# Tuning a nanobody against a bacterial nucleotidyltransferase domain protein

The target is a bacterial nucleotidyltransferase domain-containing protein, and the sequence here may be just one domain of it.

Target sequence: MKAQLVETLLDAIPACRAIYRFGSWGTDMQRPDSDIDLAVLPLQPLDPVYRWELAQTLASQAGRDVDLVDLLRASTVLRMQVVAHGERLYCADETETEQFEDVVFSSYARLNEERREILADVRHRGNIYGR

Starting nanobody: QVQLQESGGGLVQAGGSLRLSCAASGYTVSDRAHGWYRQAPGKEREFVAAIARNGETLYADSVKGRFTISRDNAKNTVYLQMNSLKPEDTAVYYCAAFDVLGGGYIYWGQGTQVTVSS

The predicted pose of the binder on its target:
Amino acid sequence: MKAQLVETLLDAIPACRAIYRFGSWGTDMQRPDSDIDLAVLPLQPLDPVYRWELAQTLASQAGRDVDLVDLLRASTVLRMQVVAHGERLYCADETETEQFEDVVFSSYARLNEERREILADVRHRGNIYGR
Amino acid sequence: QVQLQESGGGLVQAGGSLRLSCAASGYTVSDRAHGWYRQAPGKEREFVAAIARNGETLYADSVKGRFTISRDNAKNTVYLQMNSLKPEDTAVYYCAAFDVLGGGYIYWGQGTQVTVSS
Repeated sequence: MKAQLVETLLDAIPACRAIYRFGSWGTDMQRPDSDIDLAVLPLQPLDPVYRWELAQTLASQAGRDVDLVDLLRASTVLRMQVVAHGERLYCADETETEQFEDVVFSSYARLNEERREILADVRHRGNIYGR
Repeated sequence: QVQLQESGGGLVQAGGSLRLSCAASGYTVSDRAHGWYRQAPGKEREFVAAIARNGETLYADSVKGRFTISRDNAKNTVYLQMNSLKPEDTAVYYCAAFDVLGGGYIYWGQGTQVTVSS
């Protein structure tokens, strides 16, 4: 099943750079009714309708719900979830993909530093907004 | 070979209605998802509505409840019914067909102008 889904994604996304699985599907923690969580790193952001129809195509092939994430449109938090806790199923160029992952890690670390600074400021002053 | 021809655009007063048509040739409309997009001067093309191969629909928040996408397989045509039109709906409207299993190509029509006067 993984190989068929990867083949469909590669056919549907020209010059696809990477494909990830995340969530429990395809792991030892999988349940019989686990949704399939897939993420792609395309060369250009996918058209949202195209991604929507592609996810439905994959779901029909797999016989269960598919959540398809476009990593070029995803939030920093979601990118980190995929890169840190997912599995790379396909990679066109290992160096480029590692560079993408390094940027995700750096962006997530920066996000956490900003949160820590806000929380520290709140503790010191007792509020975030206008006290 | 694959061709999309939009029609039904024009000038209409605010609060009015128009129905856009997208006539397809070279394929069967039920074999692909379709979308309507629009582009106002100086803005990027934006999503309006879509219909999947299985008939499920999706709408941009700005048009939900006012616009309806549909298709007629016998006429090989996709429609956009636009009701309660507003000046901000003024744009060139484009029909798109999505060939996910055929190499990931998106086919575009030439566009039809919709102008909503206040």

The site is mostly helical. Target Val49, Tyr50, Trp52 and Leu54 offer hydrophobic surface, while Asp47, Glu53, Gln56 and Thr57 offer charges and hydrogen bonds. Another target helix, carrying Asp11 and Ala12, lies alongside.

All structures and outcomes below are computed, not measured. Each round mutates the current lead, meaning the best design so far.

## Round 1: alanine 52 to serine, phenylalanine 98 to isoleucine

In the starting binder, Ala52 in CDR2 rests against target Trp52, and Phe98 in CDR3 covers target Val49 and Tyr50. With both mutations included, the binder is predicted to outbind the start by a wide margin, so it becomes the current lead.

Both new residues keep those partners. Binder Val100 gains target Thr57, while binder Glu56 loses its hydrogen bond to target Gln56. The smaller isoleucine may help CDR3 settle, but neither mutation can be credited alone.

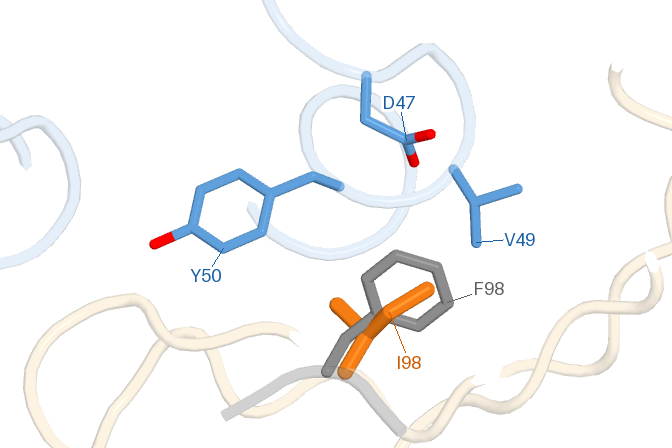
Phenylalanine 98 to isoleucine, with the old side chain gray, the new one orange, and target Asp47, Val49 and Tyr50 blue. Here and below, any dashes link polar atoms that lie close in one sampled model; the discussion ignores those that don't recur across predictions.

## Round 2: alanine 33 to arginine, isoleucine 106 to tyrosine

Binder Ala33 in CDR1 touches target Glu53, and Ile106 in CDR3 lies against target Asp47 and Tyr50. Relative to the current lead, these mutations make the predicted interaction much weaker.

No reliable pose emerges, so there are no new contacts to read. Arginine beside a glutamate sounds attractive, but the added bulk at either position may not fit.

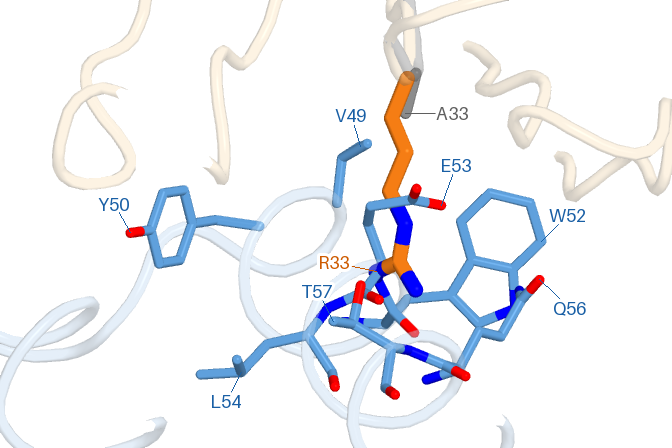
Alanine 33 to arginine, overlaid on the earlier pose near target Trp52 and Glu53.

## Round 3: asparagine 54 to serine

Binder Asn54 in CDR2 only grazes target Gln56. My read on serine here: probably no real difference in predicted affinity, and the lead stays.

Serine makes the same glancing contact, although binder Leu101 leaves target Thr57. This looks like an edge position that accepts either small polar residue.

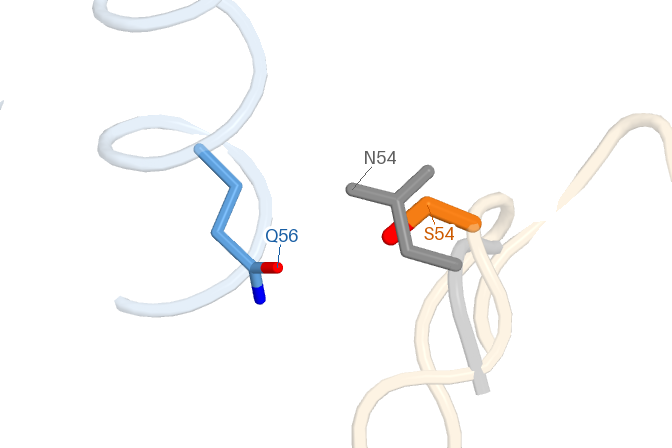
Asparagine 54 to serine beside target Gln56.

## Round 4: valine 100 to proline, isoleucine 106 to tyrosine

Binder Val100 in CDR3 nestles among target Tyr50, Glu53, Leu54 and Thr57, while binder Ile106 meets target Asp47 and Tyr50. For modelled binding, this pair is very harmful.

Proline merely brushes target Glu53, and the tyrosine gains a hydrogen bond to target Asp47 but loses Tyr50. Binder Ala50 and Leu101 also lose contacts. Proline's constrained backbone may distort the loop.

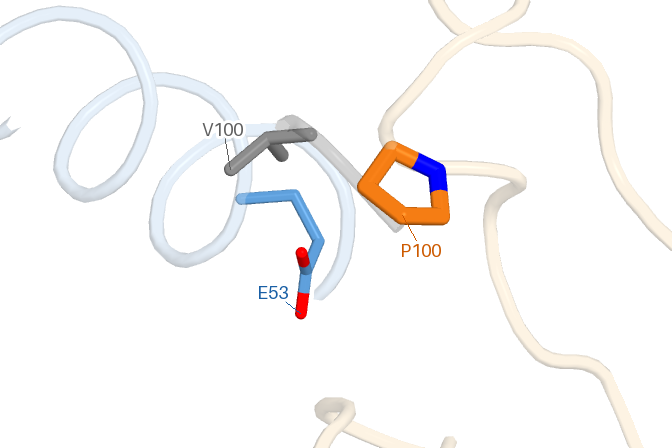
Valine 100 to proline near target Glu53, with the old binder overlaid on the new pose.

## Round 5: leucine 58 to phenylalanine, tyrosine 105 to asparagine

Binder Leu58 in CDR2 leans on target Trp52, and Tyr105 in CDR3 skims target Tyr50. Applied together, the mutations yield a much looser predicted binder.

Phenylalanine still meets target Trp52, but the asparagine has no lasting contact, and binder Val100 and Leu101 both lose target Thr57. Either change could be shifting CDR3.

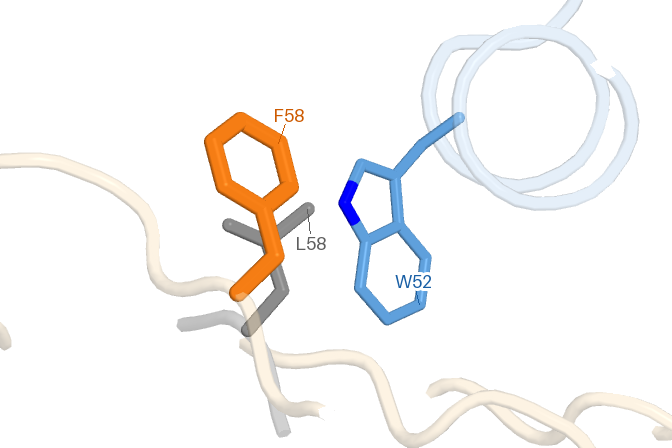
Leucine 58 to phenylalanine beside target Trp52.

## Round 6: serine 52 to threonine, valine 100 to isoleucine

Binder Ser52 sits against target Trp52, and Val100 against target Tyr50, Glu53, Leu54 and Thr57. This variant is predicted to bind far worse.

It has no dependable pose. Each mutation adds just one carbon, which suggests that at least one position has little room to spare.

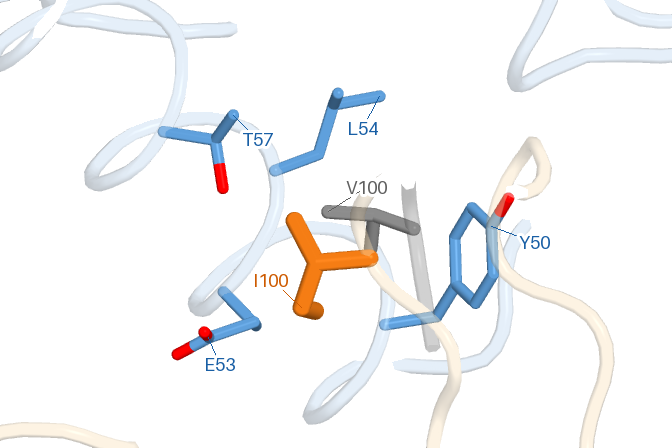
Valine 100 to isoleucine, overlaid on the earlier pose among target Tyr50, Glu53, Leu54 and Thr57.

## Round 7: glycine 104 to serine, tyrosine 105 to arginine

Both CDR3 residues lightly touch target Tyr50, and binder Gly104 also grazes target Ala12. With these mutations, the binder is expected to track the current lead closely, and they are not kept.

The serine contacts target Ala12 and hydrogen bonds to target Tyr50 and the Asp11 backbone, while the arginine stays peripheral. The new bonds may only repay the cost of displacing water.

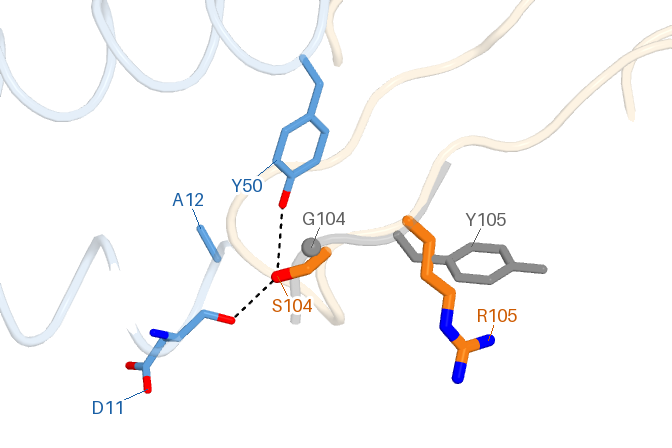
Glycine 104 to serine and tyrosine 105 to arginine near target Asp11, Ala12 and Tyr50.

## Round 8: glutamate 56 to aspartate, glycine 102 to asparagine

Binder Glu56 in CDR2 lies against target Trp52, while Gly102 in CDR3 has no consistent partner. Relative to the current lead, the pair makes the predicted interaction stronger, and both carry forward.

Aspartate retains target Trp52. The backbones of binder Asn102 and Gly103 now hydrogen bond to target Asp11, and binder Asn54 bonds to target Gln56, though binder Leu101 loses target Thr57. Anchoring CDR3 to another helix plausibly helps, but the mutations are not tested separately.

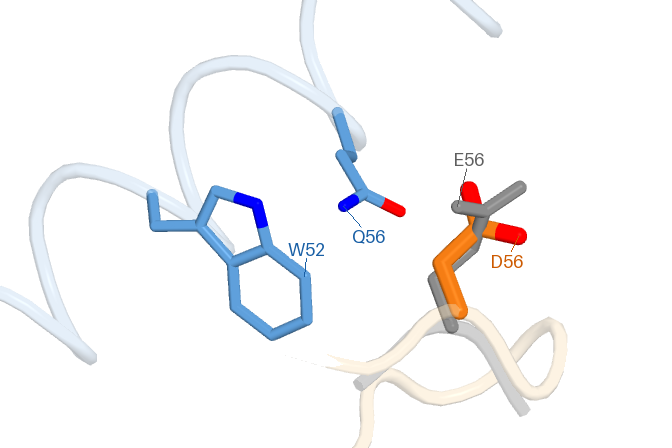
Glutamate 56 to aspartate near target Trp52 and Gln56.

## Round 9: serine 52 to alanine, arginine 53 to lysine

In this lead, binder Ser52 touches target Trp52 and hydrogen bonds to Gln56. Its CDR2 neighbour Arg53 forms a salt bridge with target Glu53 and a hydrogen bond to target Thr57. My read on the pair: probably a loss in predicted affinity.

Both replacements still touch the target, but all three polar links disappear. Lysine keeps the charge, yet probably cannot span two partners as arginine's broad guanidinium group does.

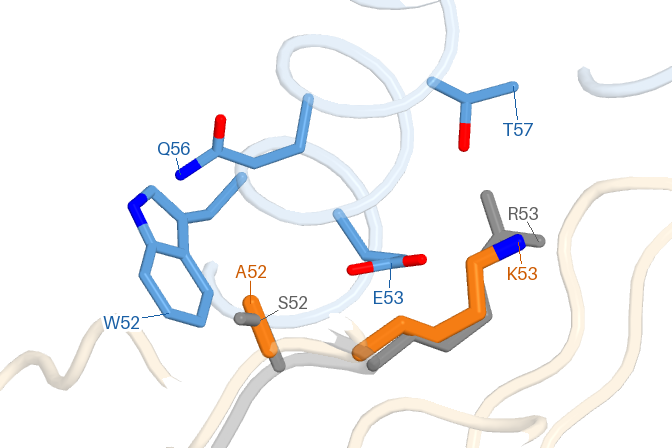
Serine 52 to alanine and arginine 53 to lysine near target Trp52, Glu53, Gln56 and Thr57.

## Round 10: arginine 53 to tyrosine, glycine 103 to glutamate

Binder Arg53 links target Glu53 and Thr57, while the binder's Gly103 backbone bonds to target Asp11. For computed binding, these mutations are harmful.

Tyrosine contacts target Glu53 and makes a backbone hydrogen bond with it, but the salt bridge and both backbone bonds to target Asp11 are gone. That aspartate may repel the new glutamate. Fresh hydrogen bonds from binder Ser52 and Asp56 apparently do not compensate.

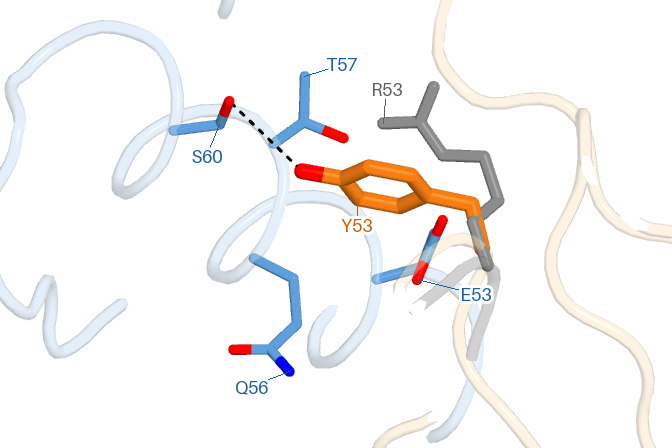
Arginine 53 to tyrosine near target Glu53, Gln56, Thr57 and Ser60.

## Round 11: alanine 33 to tyrosine, arginine 53 to histidine

Binder Ala33 and Arg53 both meet target Glu53, and the arginine also reaches target Thr57. Mutating both yields a far looser predicted binder.

The pose is too uncertain to interpret. Histidine is shorter and mostly neutral, so a lost salt bridge is a reasonable guess.

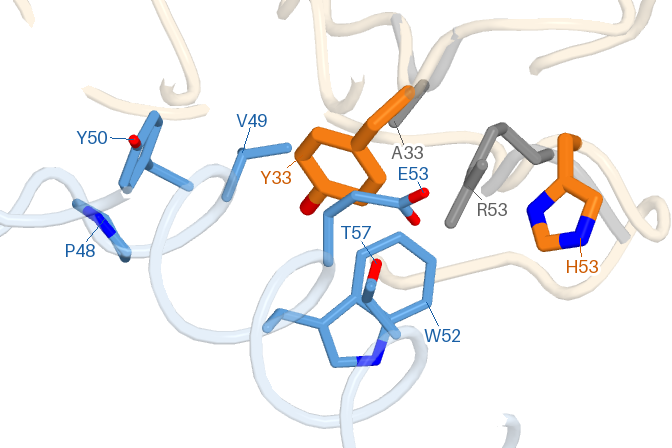
Alanine 33 to tyrosine and arginine 53 to histidine, overlaid on the earlier pose near target Trp52, Glu53 and Thr57.

## Round 12: aspartate 99 to arginine

Binder Asp99 in CDR3 makes only marginal contact with target Tyr50. The arginine variant is predicted to bind better and becomes the current lead.

Arginine's contact is just as marginal. Binder Leu101 regains target Thr57 and binder Asn54 loses its bond to target Gln56, which hardly explains the gain. Reversing the charge may suit this acidic site at longer range.

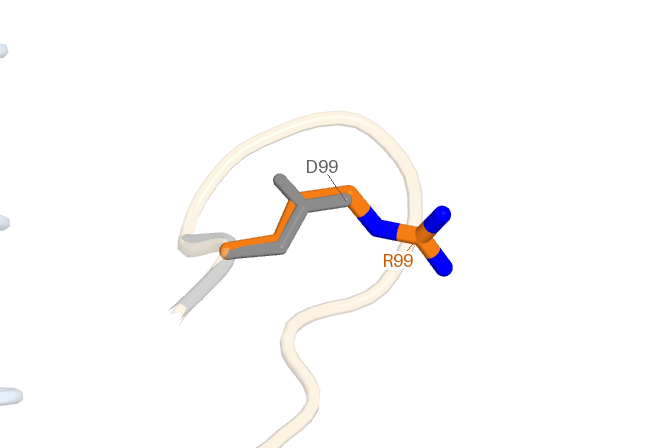
Aspartate 99 to arginine, with no target residue near enough to draw.

## Round 13: alanine 33 to tyrosine, leucine 58 to threonine

Binder Ala33 touches target Glu53, and Leu58 touches target Trp52. With these mutations included, the binder is expected to underperform the current lead.

Tyrosine spreads over target Val49, Trp52, Glu53 and Gln56, and threonine keeps Trp52. However, binder Ser52 and Arg53 lose their hydrogen bonds to target Gln56 and Thr57. The large ring may gain its contacts by nudging CDR2 aside.

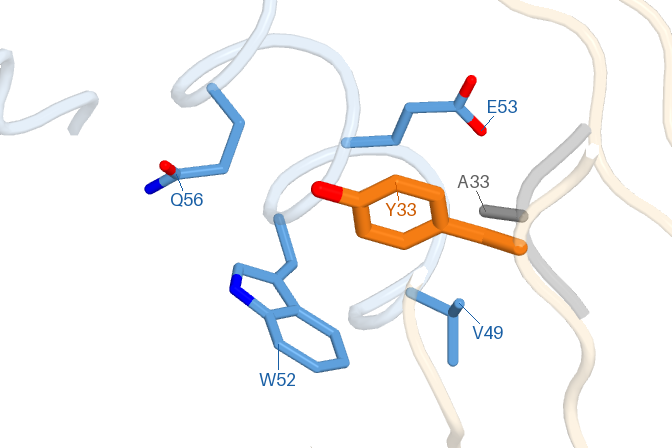
Alanine 33 to tyrosine among target Val49, Trp52, Glu53 and Gln56.

## Round 14: arginine 99 to asparagine, valine 100 to alanine

Binder Arg99 skims target Tyr50, while Val100 fits among target Tyr50, Glu53, Leu54 and Thr57. Relative to the current lead, the pair makes the modelled interaction much weaker.

Asparagine remains peripheral, alanine reaches only target Tyr50 and Leu54, and binder Asn102 loses its bond to target Asp11. Poorer packing and the lost positive charge could both contribute.

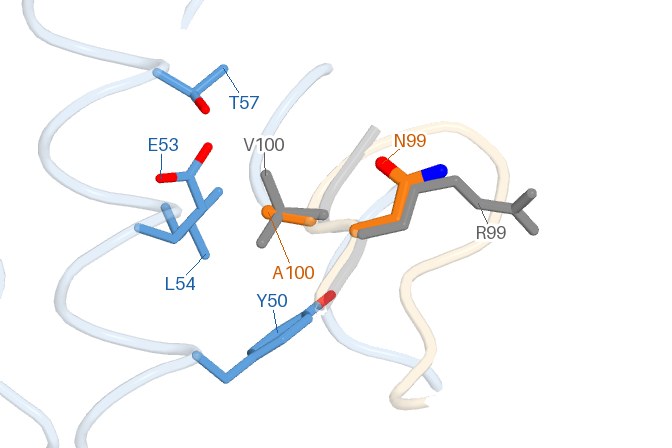
Arginine 99 to asparagine and valine 100 to alanine near target Tyr50, Glu53, Leu54 and Thr57.

## Round 15: alanine 50 to glutamine, serine 52 to asparagine

Binder Ala50 in CDR2 sits against target Val49 and Trp52, and Ser52 engages target Trp52 and Gln56. My read on these mutations: probably a large loss in predicted affinity.

No trustworthy pose is found. I suspect larger polar side chains cannot fit so close to the tryptophan.

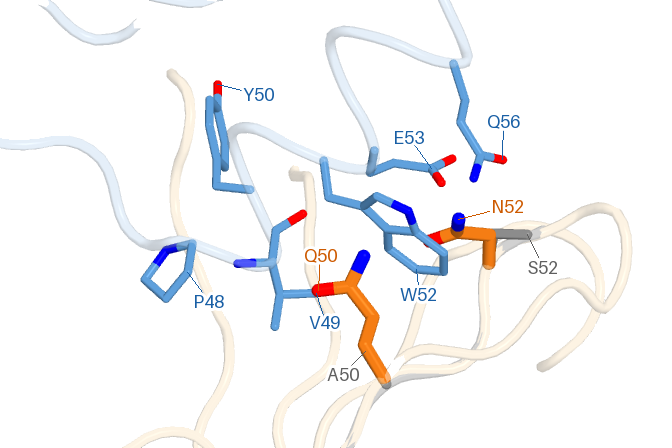
Alanine 50 to glutamine and serine 52 to asparagine, overlaid on the earlier pose near target Val49, Trp52 and Gln56.

## Round 16: serine 52 to alanine, isoleucine 98 to tyrosine

Binder Ser52 engages target Trp52 and Gln56, while Ile98 covers target Val49 and Tyr50. For predicted binding, this pair is very harmful.

Both keep their packing partners, but alanine cannot bond to target Gln56, and binder framework Tyr37 stops packing against target Asp47. A new backbone bond between binder Gly104 and target Asp11 does not rescue it. This nearly reverses round 1, and an aromatic ring at 98 may again be too bulky.

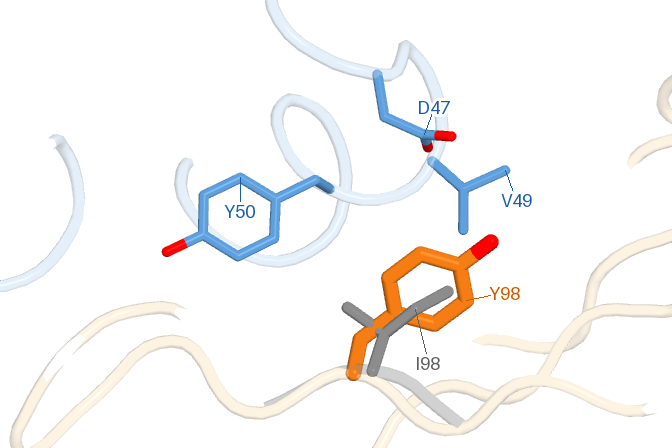
Isoleucine 98 to tyrosine near target Asp47, Val49 and Tyr50.

## Round 17: arginine 53 to lysine, isoleucine 106 to arginine

Binder Arg53 holds target Glu53 and Thr57, and Ile106 rests on target Asp47 and Tyr50. Together, the mutations yield a looser predicted binder.

The new arginine forms a salt bridge with target Asp47 but gives up Tyr50, and lysine again loses both polar links. The added bridge seems worth less than what is lost.

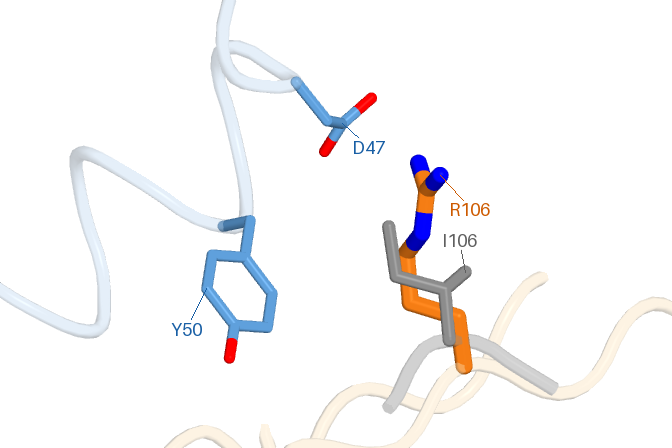
Isoleucine 106 to arginine beside target Asp47 and Tyr50.

## Round 18: serine 52 to threonine, isoleucine 106 to leucine

Binder Ser52 meets target Trp52 and Gln56, and Ile106 meets target Asp47 and Tyr50. This variant is predicted to bind far worse.

Threonine keeps target Trp52 but loses the Gln56 hydrogen bond, and leucine retains only target Tyr50. Threonine's extra methyl may misdirect its hydroxyl, although leucine's different branching could matter too.

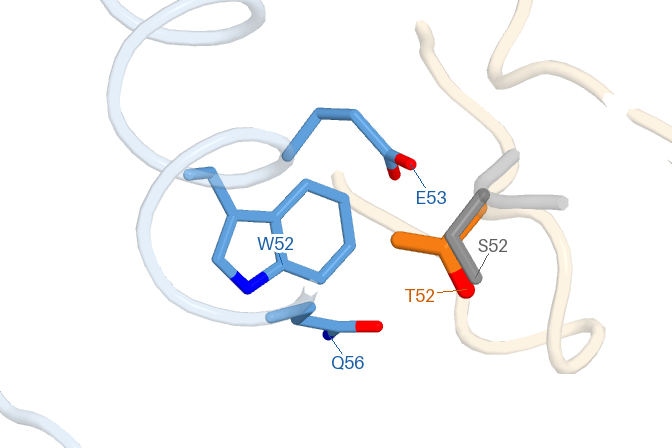
Serine 52 to threonine near target Trp52, Glu53 and Gln56.

## The final design

The best design is the round 12 lead, which has a confidently modelled interface and is predicted to bind far better than the start. It carries alanine 52 to serine, glutamate 56 to aspartate, phenylalanine 98 to isoleucine, aspartate 99 to arginine and glycine 102 to asparagine.

Final sequence: QVQLQESGGGLVQAGGSLRLSCAASGYTVSDRAHGWYRQAPGKEREFVAAISRNGDTLYADSVKGRFTISRDNAKNTVYLQMNSLKPEDTAVYYCAAIRVLNGGYIYWGQGTQVTVSS

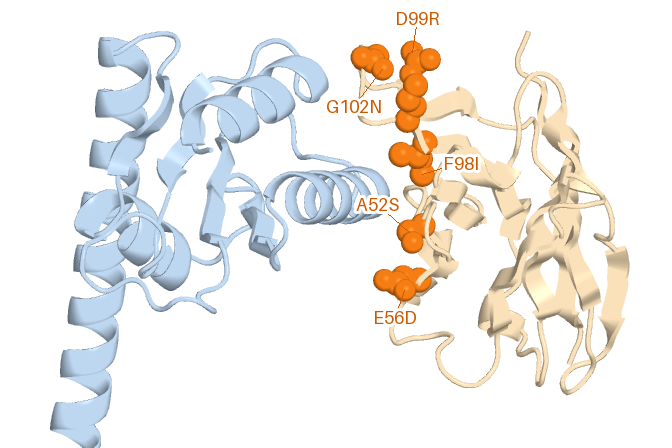
The final complex, with the target pale blue, the binder pale orange and the mutated side chains as orange spheres.

## What this target wants

The predictions favor compact aliphatic residues around target Val49, Tyr50 and Leu54: binder Ile98, Val100 and Ile106, supported by framework Tyr37 and Phe47. Around target Trp52, they favor small residues at binder positions 50 and 52, flanked by Asp56 and Leu58.

The favored polar links run from binder Arg53 to target Glu53 and Thr57, from binder Ser52 to target Gln56, from binder Tyr37 to target Asp47, and from the binder backbone at 102 and 103 to target Asp11. Arginine over aspartate at binder position 99 is the only gain isolated by a single mutation, so the other preferences are more tentative.

They disfavor adding bulk at binder positions 33, 50, 52 and 98, replacing binder Arg53, Val100 or Ile106, and placing an acid beside target Asp11. Even conservative swaps fare poorly here when they disturb the existing fit.